Target, a DUF3791 domain-containing protein from Bacteroidales: MCKLTKIERFQLFCLESFKNAADIKASAAFQLFKQTAVFDYLANGYEVLHTQGKNFIIADIKDYILQRK

Starting design, a 92-residue minibinder: GPPLTLREQAERAAEEGFEEFERENQGTMTPEELEQARRRFAFFVAAQGMTNAQKFVYADVRFQADDADDPAERARLIAEAERLLDEYAAQN

Computed backbone of the complex, before any changes:
């Protein structure tokens, strides 16, 4: 059992995509996701979110983070 | 040759698991983005079995190491990450 689950793979996709869209370091994006509980948000919303386009998902994450600051 | 260490086994397993990630995302991630994700995929594979709190501590150290400009600082952070893995392994 040495593979990431589908949710974990989605969480990584979101982290990398957000990091690049926001043009910040990976360590900064990771800290932001941890601090604002984005990883849990992505896990809880997986069934709906993973079907959406990359740009929609990034915008949704930005909105979620703004509500948690 | 000698048997693989736990770390080498995790890295080899990460390569197999990453093929699925790459297949899922090559239409939406650039080759550069995928290469960066490959390293980070391996971080999370190595931490499998840890509690979420342990995973976050481990991943945080690995992400800092990945972003470090100073080779000595990067080496120190990698050594800390390996210590965390050894501590987890010793408890199982």

The site was mostly helical. The binder's first two helices lay against a stretch of target that mixed hydrophobic L4, L12 and F13 with charged R9, E16 and K19. Its third helix crossed a neighbouring surface formed by target L15, A26, S27, F30, K34 and F39. All structures and binding effects described here were predicted by a model, and none was measured.

Design 1 changed binder F56E and F63Q, and predicted binding was greatly reduced. F56 had rested against target F30, K34 and F39, and F63 against target L15, A26, S27 and F30. The variant could not be placed reliably on the target. Two polar replacements probably left this largely hydrophobic surface without a partner, though their effects could not be separated.

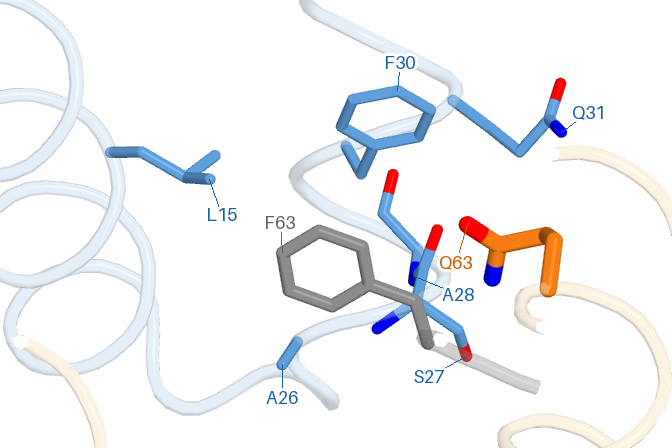
F63Q near target L15, A26, S27 and F30, with the variant laid onto the earlier pose, the old side chain gray, the new one orange and target residues blue. In every panel, a dashed line is a polar contact in that particular model; the text goes by what most predictions agree on, which may be fewer bonds.

Design 2, with N25Y, came out ahead in the prediction. Tyrosine touched target F13, as asparagine had, and binder T28 now reached F13 too. An aromatic ring plausibly covered that phenylalanine better than a small amide could. N25Y was carried forward.

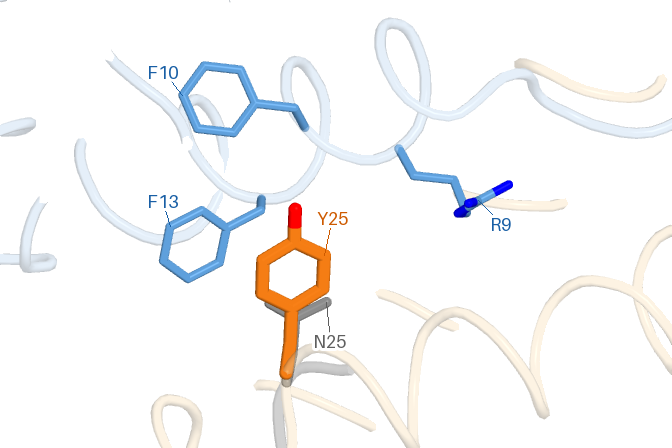
N25Y beside target R9, F10 and F13.

Design 3 combined M29I and D67Q and was far inferior by the score. Isoleucine kept methionine's contact with target F13. D67 had touched target K25 and hydrogen-bonded to the backbone and side chain of target S27, whereas glutamine made no lasting contact. Binder T28 also lost its backbone hydrogen bond to target K54. Either loss could have contributed.

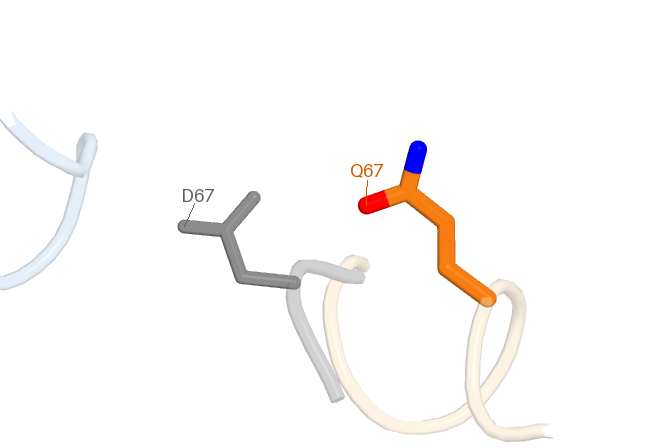
D67Q, with the old binder laid onto the new pose and no target residue close enough to be drawn.

Design 4 carried F63R alone, which was expected to reduce affinity sharply. The phenyl ring had sat among target L15, A26, S27 and F30, and with arginine there was no dependable model of the complex. A long, charged side chain seemed poorly suited to this mostly nonpolar spot.

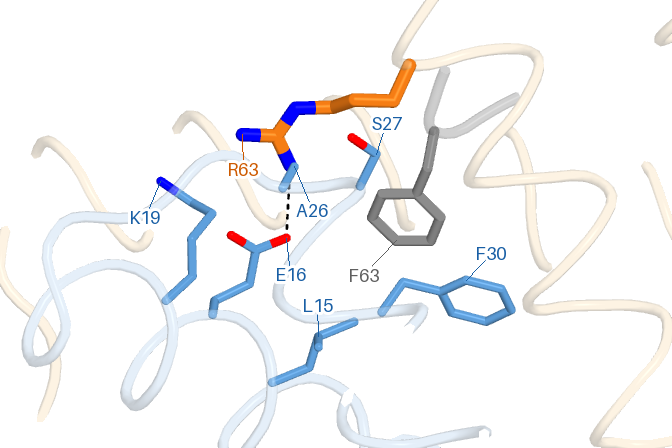
F63R among target L15, K19, A26, S27 and F30.

Design 5, with F21E and Q36K, fell far behind the best design so far in the prediction. F21 had spanned target R9, L12 and F13, while glutamate offered only a salt bridge to R9. At binder position 36, lysine lost glutamine's hydrogen bond to target K19. The new salt bridge apparently could not make up for what the pair gave away.

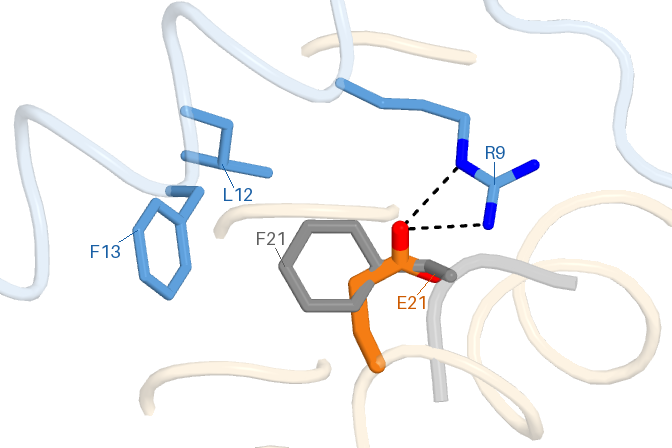
F21E facing target R9, L12 and F13.

Design 6 introduced A37F and Q48M, a pair expected to hurt considerably. A37 had only grazed target L12 and E16, and phenylalanine pressed against both, but binder F21 lost L12 and binder Q36 lost target K19, possibly through crowding. Methionine lay along target C2, K3 and L4 without glutamine's hydrogen bonds to the K3 backbone and target E8.

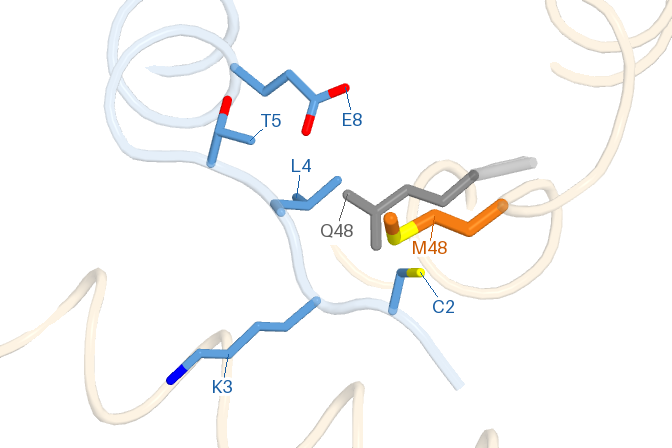
Q48M beside target C2, K3, L4 and E8.

Design 7 paired E24D with F63W, and predicted binding dropped steeply. Aspartate kept the salt bridge to target R9 but no longer lay against that side chain. Tryptophan touched the same target residues as phenylalanine, L15, A26, S27 and F30. The larger ring may have fitted poorly, but the contacts did not explain so large a drop.

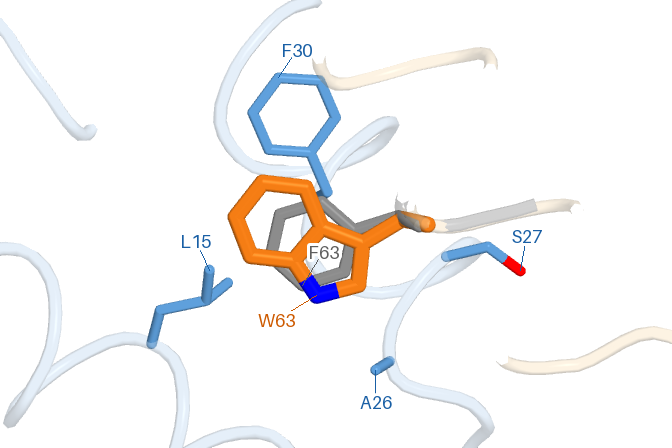
F63W against target L15, A26, S27 and F30.

Design 8, with A37P, was inferior by the score. Proline made firmer contact with target E16 than alanine had, but binder Q36 lost its hydrogen bond to target K19 and binder V45 lost target L4. Proline lacks the backbone NH that a helix uses, so it may have distorted the binder's second helix.

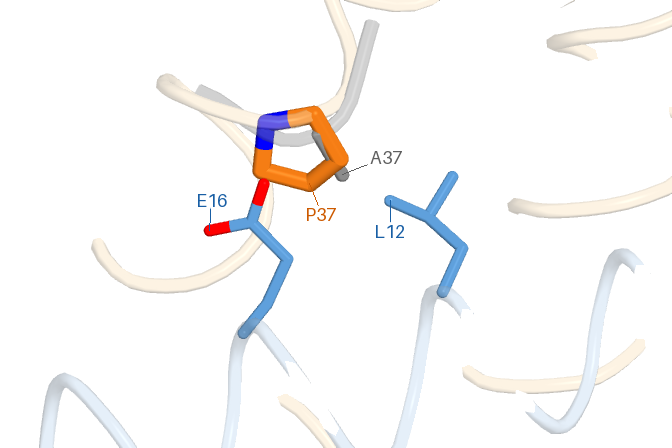
A37P near target L12 and E16.

Design 9 made the single change F21T and was expected to reduce affinity greatly. Where the ring had covered target R9, L12 and F13, threonine only brushed R9. Binder E20 and E24 also stopped nestling against R9. This suggested that a large side chain at position 21 both covered the hydrophobic patch and supported the contacts around it.

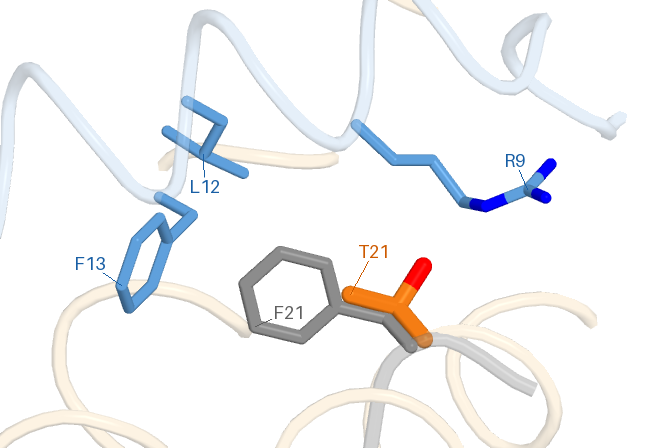
F21T opposite target R9, L12 and F13.

Design 10, with E33Y and D67L, came out far behind in the prediction. E33 had made a hydrogen bond to target N20 and a salt bridge to target K54, and D67 had hydrogen-bonded to target S27. No trustworthy pose emerged for the variant. Removing both carboxylates probably cost polar anchors at separate parts of the site.

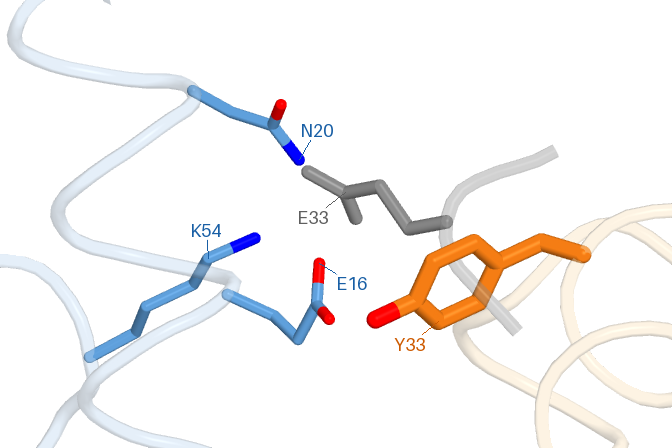
E33Y near target E16, N20 and K54, with the variant laid onto the earlier pose.

Design 11 brought in Q36S and A59F, which together were expected to enhance affinity. Serine hydrogen-bonded to target E16, whereas glutamine had bonded to target K19. Phenylalanine took over alanine's contact with target F30, presumably offering it more surface, and binder E33 settled against target N20. Neither change could be credited alone, and both were carried forward.

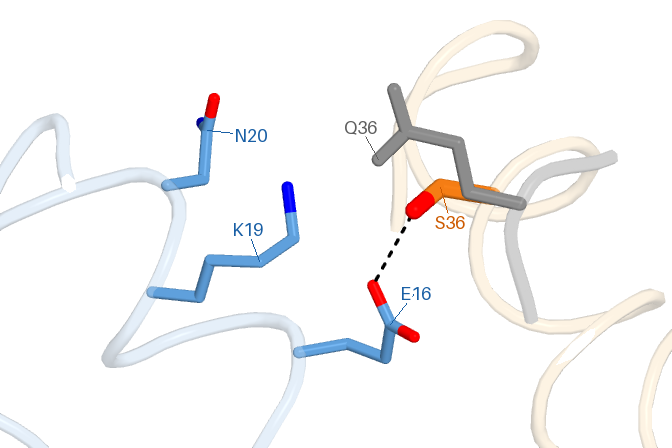
Q36S near target E16, K19 and N20.

Design 12, with F41L and F56Y, left predicted binding essentially unchanged. Leucine still met target L4 and L12, and tyrosine still met target F30, K34 and F39. Keeping one side chain hydrophobic and the other aromatic seemed sufficient, but neither change was kept.

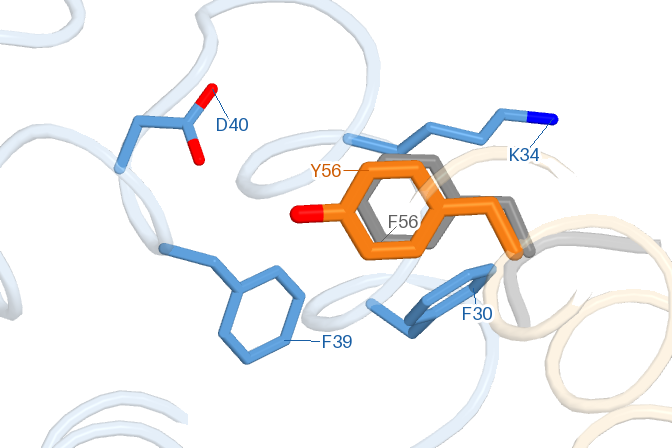
F56Y beside target F30, K34, F39 and D40.

Design 13 combined F41E and F44L and was expected to hurt badly. Both phenylalanines had touched target L4 and L12. L44 still did, but E41 lost L12, and binder K55 lost its salt bridge to target E8. Since leucine had been tolerated at position 41, a charge beside the target's leucines was a likely cause, although F44L may have contributed.

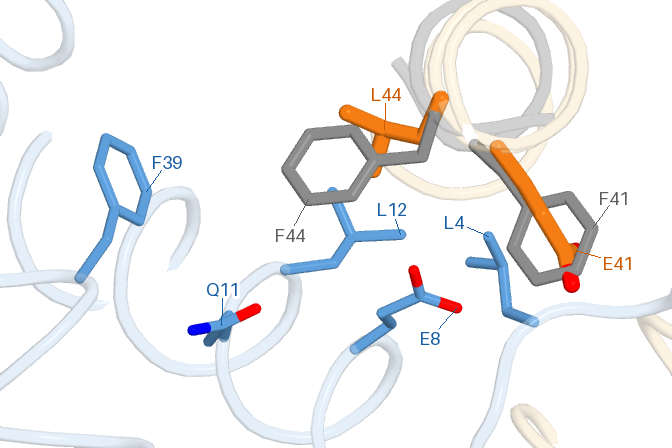
F44L and F41E near target L4, E8, L12 and F39.

Design 14, with F56I and F63Q, was much inferior by the score. Isoleucine retained target K34 but lost F30 and F39, while glutamine retained target S27 and F30 but lost L15 and A26. Both covered less of the hydrophobic surface than the rings had, which probably accounted for the result.

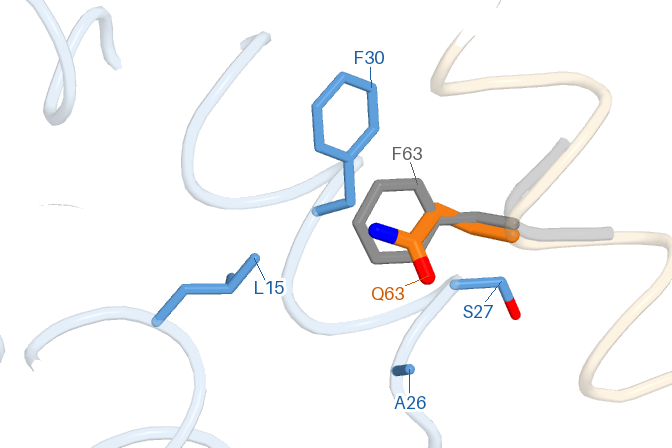
F63Q facing target L15, A26, S27 and F30.

Design 15 changed R40E and Q48R, and predicted binding was improved. R40 had formed a salt bridge with target E16 while sitting near the like charge of target K19. Glutamate reversed this, pairing with K19 and sitting near E16, and it also touched target L12. R48 kept the hydrogen bond to the target K3 backbone and lay along K3 and L4, though the bond to target E8 was lost. Binder M29 gained contact with target E16 as binder S36 and A37 lost it. These trades did not clearly explain the gain, and both changes were carried forward.

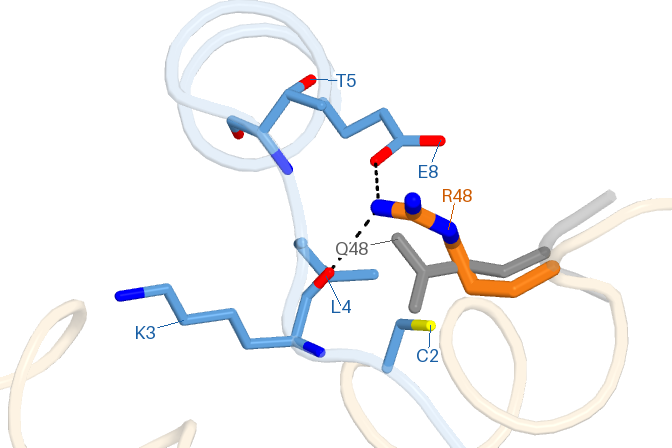
Q48R alongside target C2, K3, L4 and E8.

Design 16, with E33N and F59G, finished far behind the best design so far in the prediction. Asparagine hardly reached target E16 and N20, and it lacked glutamate's hydrogen bond to N20 and salt bridge to target K54. Glycine left target F30 almost untouched and may also have loosened the binder's third helix.

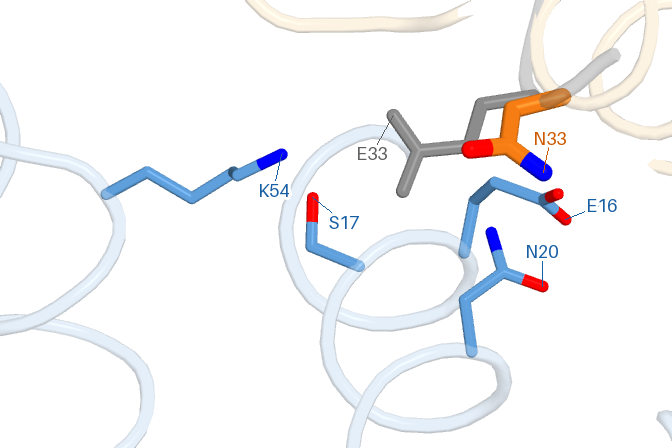
E33N near target E16, N20 and K54.

Design 17 tried F21M and Q64R, which were expected to make little difference to affinity. Methionine preserved the ring's contacts with target R9, L12 and F13, suggesting that hydrophobic reach mattered more here than aromaticity. Arginine, like glutamine, only skimmed target S27. Neither change was kept.

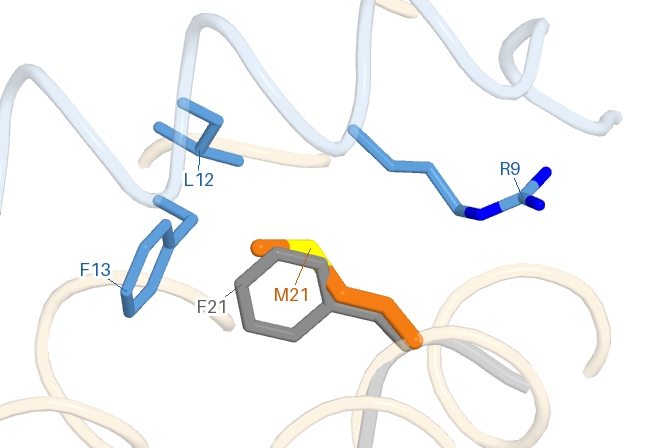
F21M against target R9, L12 and F13.

Design 18, with S36D and E40I, came out about level in the prediction. Isoleucine kept the contact with target L12 but gave up the salt bridge to target K19. Aspartate, replacing a serine that made little contact, picked up that bridge along with the nearby like charge of target E16. Moving the charge one helical turn seemed to preserve the balance, and the pair was not kept.

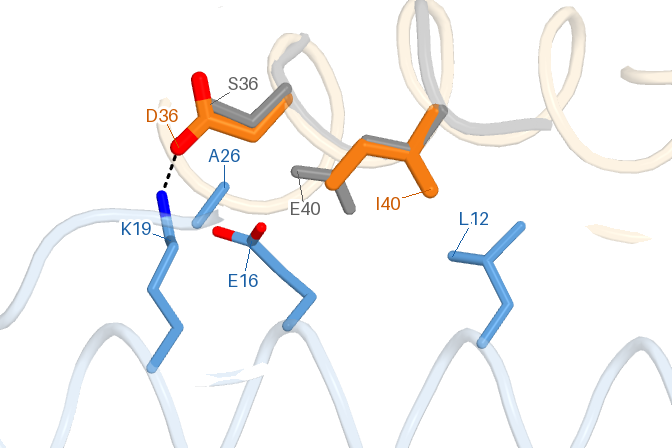
E40I and S36D near target L12, E16, K19 and A26.

The best design overall was design 15, which carried N25Y, Q36S, R40E, Q48R and A59F. It came out far ahead of the start in the prediction, with a confidently modelled interface.

Final design: GPPLTLREQAERAAEEGFEEFEREYQGTMTPEELESARREFAFFVAARGMTNAQKFVYFDVRFQADDADDPAERARLIAEAERLLDEYAAQN

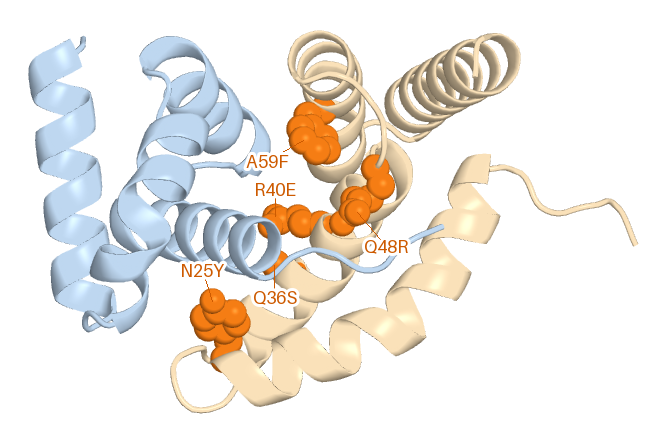
The final complex, with the target pale blue, the binder pale orange and the side chains that differ from the start as orange spheres.

The predictions favored hydrophobic cover over two parts of this target. Around target L4, L12 and F13, that meant phenylalanine or methionine at binder position 21, tyrosine at 25, phenylalanine or leucine at 41, and the original phenylalanine at 44. Around target F30, it meant phenylalanine or tyrosine at binder position 56 and phenylalanine at 63, with another phenylalanine at 59 as part of a successful pair.

At the edges, the favored designs kept binder E20 and E24 for target R9, E33 for target N20 and K54, and D67 for target S27. They also had glutamine or arginine at binder position 48 to bond to the target K3 backbone. The highest-ranked designs mostly placed an acid at binder position 36 or 40 against target K19. Much of the evidence for these polar positions came from paired changes, so it was less certain.

The predictions disfavored threonine at binder position 21, arginine at 63 and proline at 37, each tested alone. In combinations, they also went against glutamate at 21, 41 or 56, glycine at 59, glutamine or tryptophan at 63, and loss of the carboxylate at 33 or 67.